Scientist: The target is a four-helix bundle copper-binding protein from the Terrabacteria group, possibly just one domain of it. The binder is a nanobody, numbered sequentially along its chain.

Target: MIESRYQKCIDACNRCAQTCYECMTMCLNEPDVKARKTCINMLMECASICKESAAFMSMDAMHAIDLCRLCAVICEKCAQECMNFKDDHCQNCANECNACANECNAMVR

Starting nanobody: QVQLVESGGGLVQVGGSLRLSCVVSGSDFEFYGVGWYRQAPGKRREMVADIFSSGNTIYAGSVKGRFTISRDNAKKTSYLQMNNVKPEDTGVYYCRLSTADNYWGQGTQVTVSS

Computed backbone of the complex, before any changes:
Amino acid sequence: MIESRYQKCIDACNRCAQTCYECMTMCLNEPDVKARKTCINMLMECASICKESAAFMSMDAMHAIDLCRLCAVICEKCAQECMNFKDDHCQNCANECNACANECNAMVR
Amino acid sequence: QVQLVESGGGLVQVGGSLRLSCVVSGSDFEFYGVGWYRQAPGKRREMVADIFSSGNTIYAGSVKGRFTISRDNAKKTSYLQMNNVKPEDTGVYYCRLSTADNYWGQGTQVTVSS
């Protein structure tokens, strides 16, 4: 069983990845999809790094903390991008990315 | 027991300024971000600004250039400086410790009058 502090970050990363995929899909269906290109690219990147970070932490991988450092940076930028759109799915994604970035920053101290 | 307490709300004239404070206790404040949210009557709670533990900030488009979020880790306090306020800024302002566990304050009312 991994440390409880790891588990909180793992859970946040998995929730963030799911939320980013959902948000990306919903953004693709918006009438202004062309204006969302940067947001969609950030969502793809954020989902990918979050899934890998959760995996690395789950394996107690040697470089899990290094990956969390990058994950935090990406999640912060993704949250910023989502804040440009008022949709519920973008607002919810910004909230989850904020939470994930903060849990990842706590991991790196 | 994590506890967040907002203060500084009140009545402010259009174009005026107001500074909100959020004191956080029971946590390792310097390792977590703090977010400010607002809720107008009949509307959902929306994010206004967030300051990460890194010091980086994000803002809703509607408040960019007018609001400034900051933090004082020694006092475990986050501030939201509201300048050039508009009627649409009226609402209850909440602070949130941005963690997986979602800790919220009780809220402080801001009312912008003409």
């Amino acid at each position: 069983m991994i440390e409880s502090r790891y588990q909180k970050c793992i859970d946040a990363c998995n929730r963030c990845a799911q939320t980013c995929y959902e948000c990306m899909t919903m953004c693709l269906n918006e009438p202004d999809v062309k204006a969302r290109k940067t947001c969609i690219n950030m969502l793809m990147e954020c989902a990918s790094i979050c899934k890998e970070s959760a995996a690395f932490m789950s394996m107690d991988a040697m470089h899990a903390i290094d990956l969390c450092r990058l994950c935090a940076v990406i999640c912060e930028k993704c949250a910023q991008e989502c804040m440009n759109f008022k949709d519920d799915h973008c607002q919810n994604c910004a909230n989850e990315c904020n939470a994930c970035a903060n849990e990842c920053n706590a991991m790196v101290r | 027991q994590v506890q967040l307490v907002e203060s500084g709300g009140g009545l402010v004239q259009v174009g005026g300024s107001l500074r909100l404070s959020c004191v956080v206790s029971g946590s390792d404040f310097e390792f977590y971000g703090v977010g400010w949210y607002r809720q107008a009557p009949g509307k959902r709670r929306e994010m206004v600004a967030d300051i990460f533990s890194s010091g980086n900030t994000i803002y809703a488009g509607s408040v960019k250039g007018r609001f400034t979020i900051s933090r004082d880790n020694a006092k475990k306090t986050s501030y939201l400086q509201m300048n050039n306020v508009k009627p649409e800024d009226t609402g209850v302002y909440y602070c949130r410790l941005s963690t997986a566990d979602n800790y919220w304050g009780q809220g402080t009312q801001v009312t912008v009058s003409s």

Where is the site?

Colleague: Mostly on helices, including target E76, Q80, M83, N95, N98, N102 and N105. All structures and outcomes here are computed, not measured.

Scientist: Take I58→F in the binder's CDR2, where isoleucine rests against target A79 and Q80. Which way does affinity shift?

Colleague: Downward, by prediction. No reliable pose emerges; the ring may be too bulky.

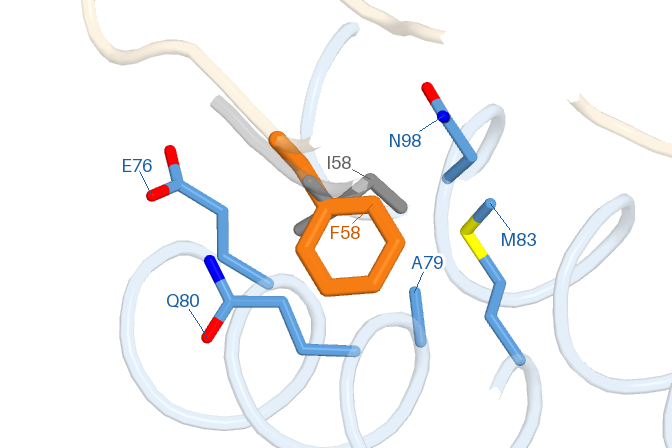
I58→F near target A79, Q80 and M83, with the old side chain gray, the new one orange and target residues blue. Throughout, dashed lines are the polar contacts of just the one model drawn; a bond that most other predictions lack is treated as absent in the text.

Scientist: Tighter or looser after I58→K with F31→L? The binder's F31, in CDR1, lies against target R109.

Colleague: Much looser in the model, with no dependable pose. Lysine may suit that nonpolar contact poorly, but either change could be responsible.

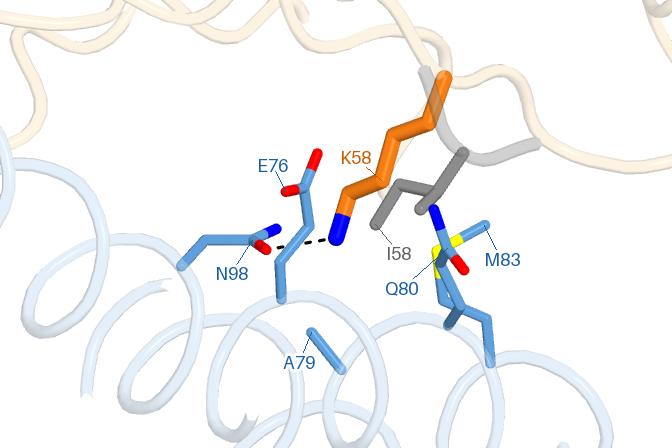
I58→K near target A79, Q80 and M83.

Scientist: Is D50→S in CDR2 a gain or a loss? The aspartate presses on target N98 and hydrogen-bonds to it.

Colleague: A large predicted gain, and the new baseline. Serine keeps the hydrogen bond, probably without the cost of burying a charge.

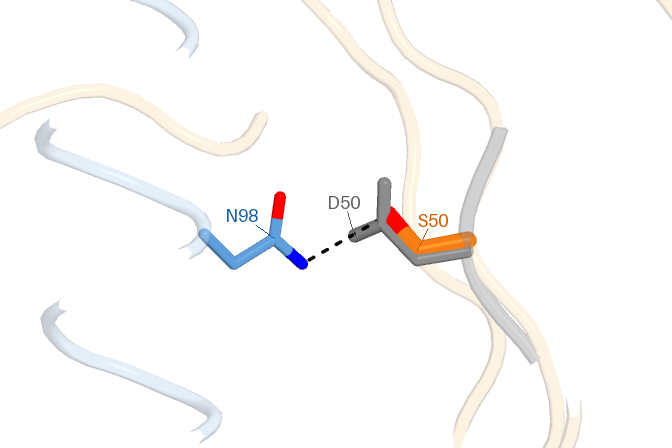
D50→S beside target N98.

Scientist: Where does affinity go with F31→N and S50→D, replacing the residues touching target R109 and N98?

Colleague: Sharply down, as computed, and the pose becomes uncertain. Restoring aspartate plausibly hurts, though the asparagine's share is unknown.

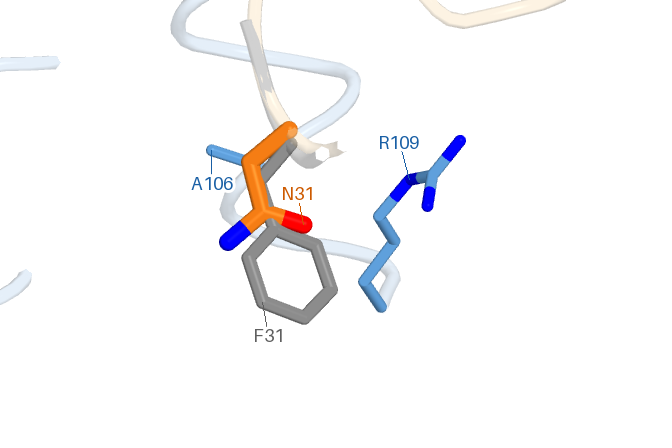
F31→N near target A106 and R109.

Scientist: Tighter or looser after S53→N? This CDR2 serine only grazes target N102 and N105.

Colleague: Tighter, the prediction says, so it becomes the baseline. Asparagine nestles against both, hydrogen-bonding to N105 and to N102, backbone included. Its amide both donates and accepts, which likely suits these neighbours. Binder E46 also gains a salt bridge to target K86.

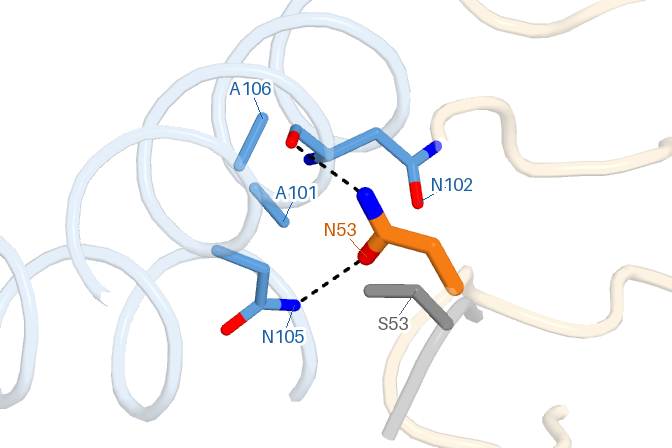
S53→N beside target N102 and N105.

Scientist: Gain or loss for I58→R? Isoleucine now touches target A79, Q80 and M83.

Colleague: A heavy predicted loss. Arginine forms a salt bridge with target E76 but leaves A79 and M83, while binder S50 and S98 lose hydrogen bonds. The charge pair apparently cannot compensate.

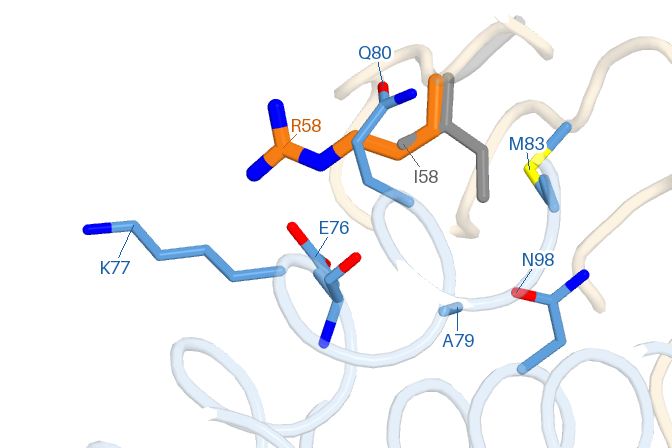
I58→R among target E76, A79, Q80 and M83.

Scientist: In CDR3, R96 brushes target N95 and A99, and S98 hydrogen-bonds to N98 and N102. Which direction for R96→N with S98→Y?

Colleague: Steeply downward in the model. Asparagine makes no lasting contact; tyrosine bonds to N98 but loses N102. Binder D101's salt bridge to target K8 also goes, perhaps because the loop shifts.

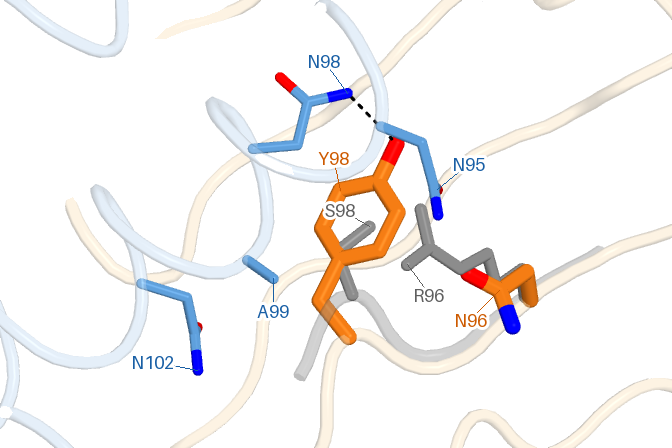
S98→Y and R96→N near target N95, N98 and N102.

Scientist: Tighter or looser with F31→L alone? Phenylalanine now just skims target N102, A106 and R109.

Colleague: Neither, by prediction, so the baseline stays. Leucine skims the same residues, suggesting the ring matters little and that lysine was the problem in the earlier pair.

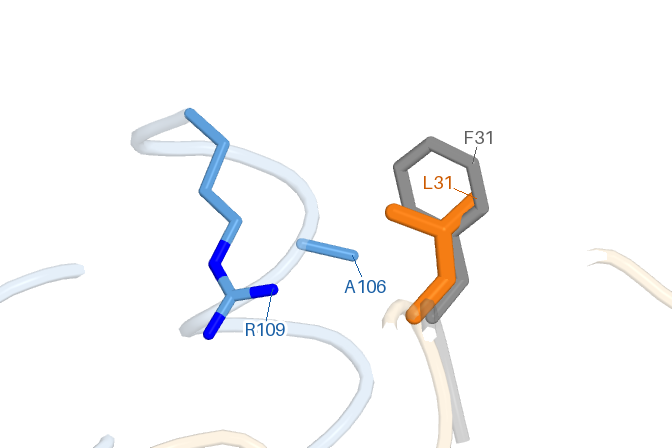
F31→L near target A106 and R109.

Scientist: Gain or loss for N53→S with S98→W? The old residues both bond to target N102, and to N105 and N98 respectively.

Colleague: A large computed loss. Serine hardly reaches the target, tryptophan lies across N95, N98, A99 and N102 without hydrogen bonds, and the K8 salt bridge disappears. Bulk seems a poor substitute for polar pairing, though the changes aren't separated.

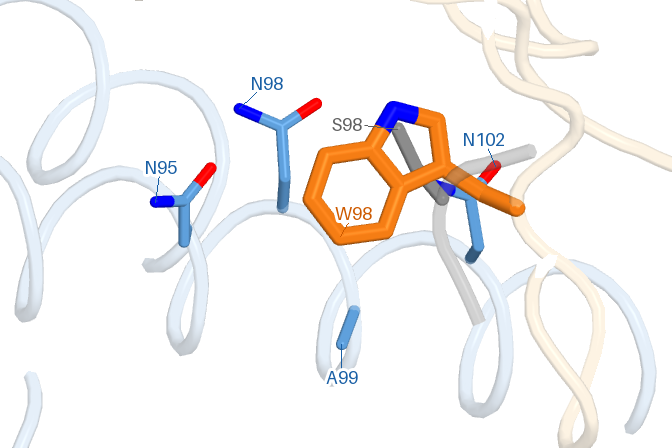
S98→W against target N95, N98, A99 and N102.

Scientist: Which direction for N53→T, replacing that partner of target N102 and N105, with Y59→F in CDR2, whose backbone bonds to target Q80?

Colleague: Predicted affinity drops. Phenylalanine keeps the backbone bond, while threonine makes only glancing contact, so the missing amide is the likelier cause.

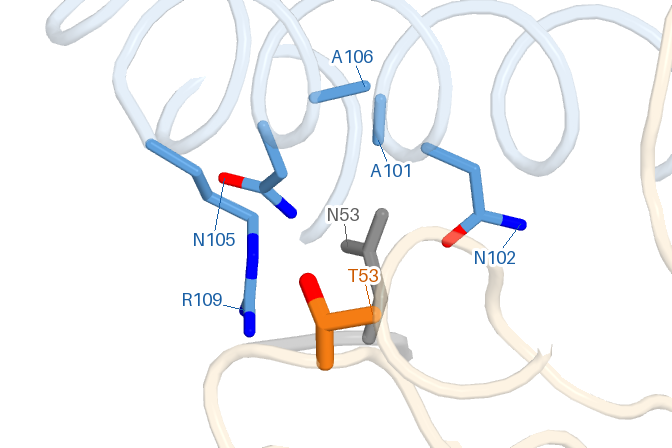
N53→T near target N102, N105 and R109.

Scientist: Tighter or looser after F52→K? This CDR2 ring sits on target E76, N98 and A101.

Colleague: Far looser, as modelled, with no trustworthy pose. Even with E76 nearby, a flexible, charged chain probably cannot replace the flat ring.

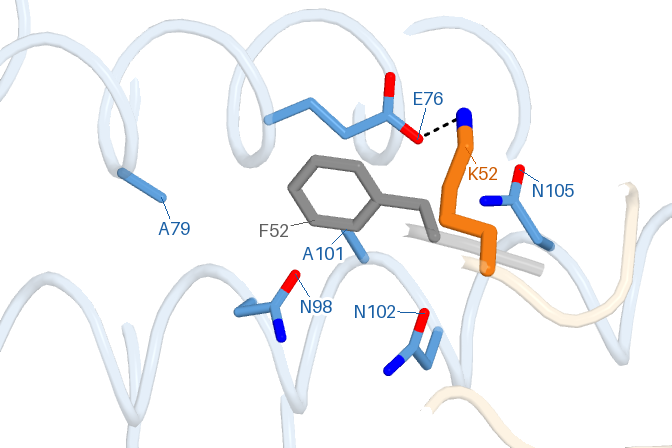
F52→K near target E76, N98 and A101.

Scientist: Gain or loss for G33→Y in CDR1, where glycine lightly touches target N102?

Colleague: A major predicted loss, without a convincing pose. There may be no room for a ring so near the helix.

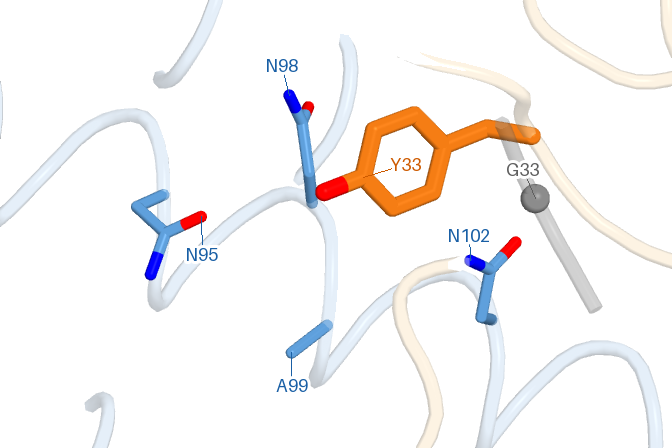
G33→Y near target N98, A99 and N102.

Scientist: Which direction for T57→I with Y59→F, both in CDR2? Threonine has no consistent contact, and tyrosine has its backbone bond to target Q80.

Colleague: Upward, by prediction, and both join the baseline. Isoleucine also stays off the target, the Q80 bond persists, and binder R96 gains a hydrogen bond to target N95's backbone. The contacts don't clearly explain the gain or credit either change.

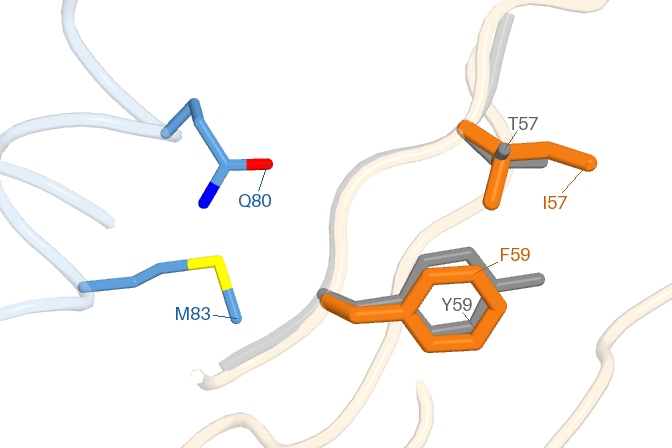
T57→I and Y59→F near target Q80 and M83.

Scientist: Tighter or looser after F52→Y with I58→L? The old pair covers target E76, N98 and A101, plus A79, Q80 and M83.

Colleague: Much looser in the model, with no settled pose. Both changes are conservative, so shape may matter closely at one or both positions.

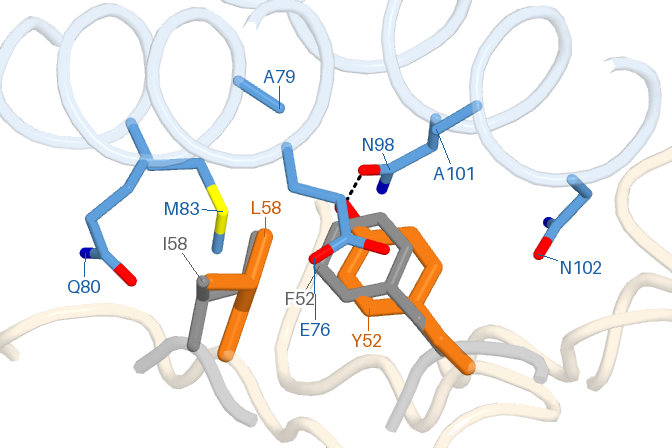
F52→Y and I58→L near target E76, A79, M83 and N98.

Scientist: Gain or loss for N53→V alone, at the contact with target N102 and N105?

Colleague: A large predicted loss. Valine merely grazes N105 and R109, and binder Y37 and M47 lose some packing. Like serine and threonine, it lacks the amide that seems to anchor this spot.

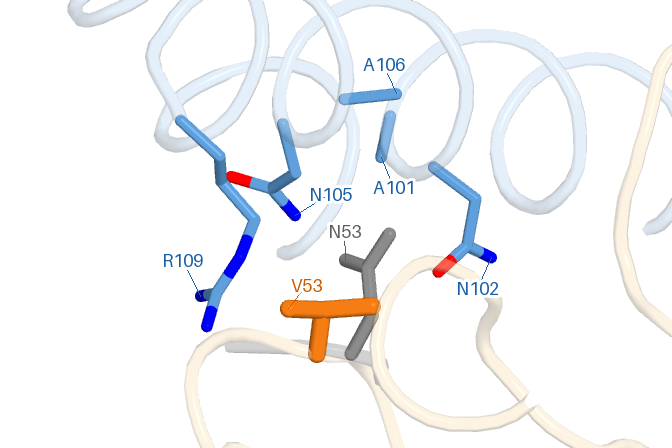
N53→V near target N102, N105 and R109.

Scientist: Which direction for S54→H? This CDR2 serine hydrogen-bonds to target E76.

Colleague: Strongly downward, as computed. Histidine keeps that bond, but neighbouring binder N53 loses its hydrogen bonds to target N102. The larger side chain may displace the loop.

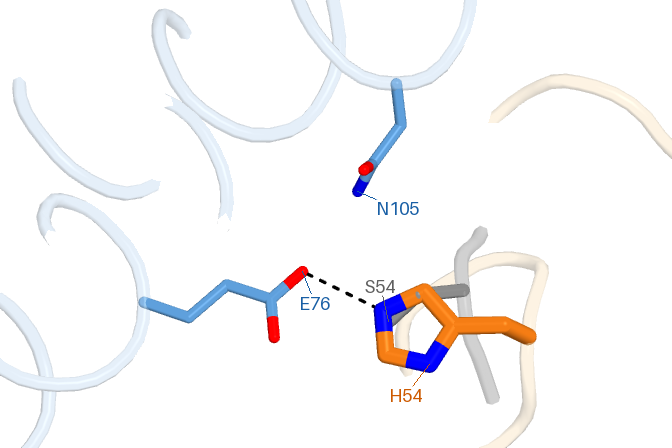
S54→H near target E76 and N105.

Scientist: Tighter or looser after F52→Y with S54→E? Both old residues contact target E76, and the ring also meets N98 and A101.

Colleague: Far looser, by prediction. Tyrosine bonds to N98 but leaves A101. Glutamate bonds to N105 but puts negative charge beside E76, and binder N53 again loses its N102 bonds. Repulsion and crowding may both contribute.

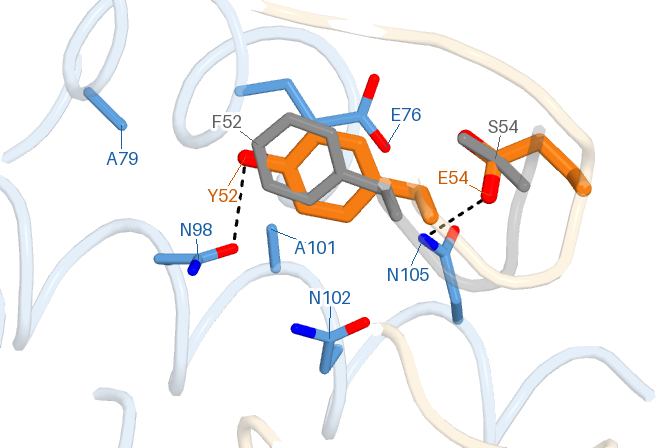
F52→Y and S54→E near target E76, N98, A101 and N105.

Scientist: Gain or loss for F52→L with D101→V? The ring covers target E76, N98 and A101, and the CDR3 aspartate pairs with K8.

Colleague: A large modelled loss. Leucine touches E76 and N102 but leaves N98 and A101, valine loses the salt bridge, and binder S54 lets go of E76. Either change could be costly.

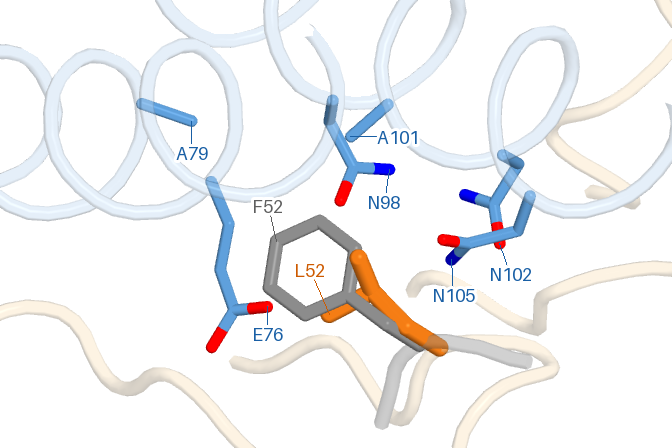
F52→L near target E76, N98, A101 and N102.

Scientist: Which design is best overall?

Colleague: The variant carrying D50→S, S53→N, T57→I and Y59→F. It is predicted to bind far better than the start, with a confidently modelled interface.

Final nanobody: QVQLVESGGGLVQVGGSLRLSCVVSGSDFEFYGVGWYRQAPGKRREMVASIFNSGNIIFAGSVKGRFTISRDNAKKTSYLQMNNVKPEDTGVYYCRLSTADNYWGQGTQVTVSS

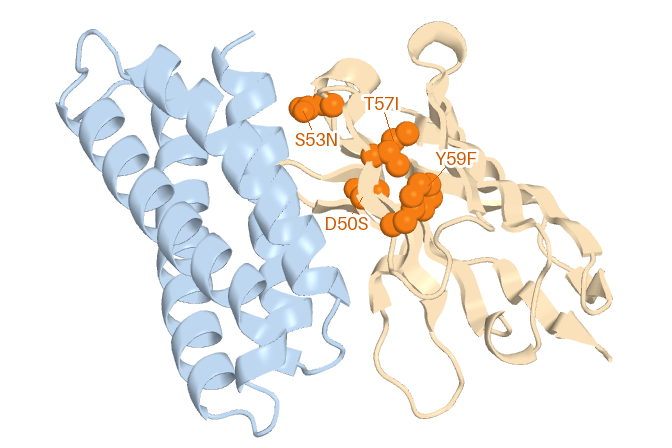
The final complex, with the target pale blue, the binder pale orange and side chains that differ from the start as orange spheres.

Scientist: So what does this target want from a binder?

Colleague: The predictions favor a close-fitting CDR2: small, neutral S50 against target N98, the N53 amide against N102 and N105, and small S54 beside E76. Binder F52 and I58 supply nonpolar packing, and no variant replacing either does as well. Binder I57 and F59 are favored as a pair, while position 31 tolerates leucine.

Around that core, the favored design keeps binder Y37 and M47 on target N95, S98 on N98 and N102, and salt bridges from binder R44, E46 and D101 to target D88, K86 and K8. The predictions argue against charge at binder positions 50, 52 and 58, bulk at 33 and 54, and, less certainly, aromatic rings at 98.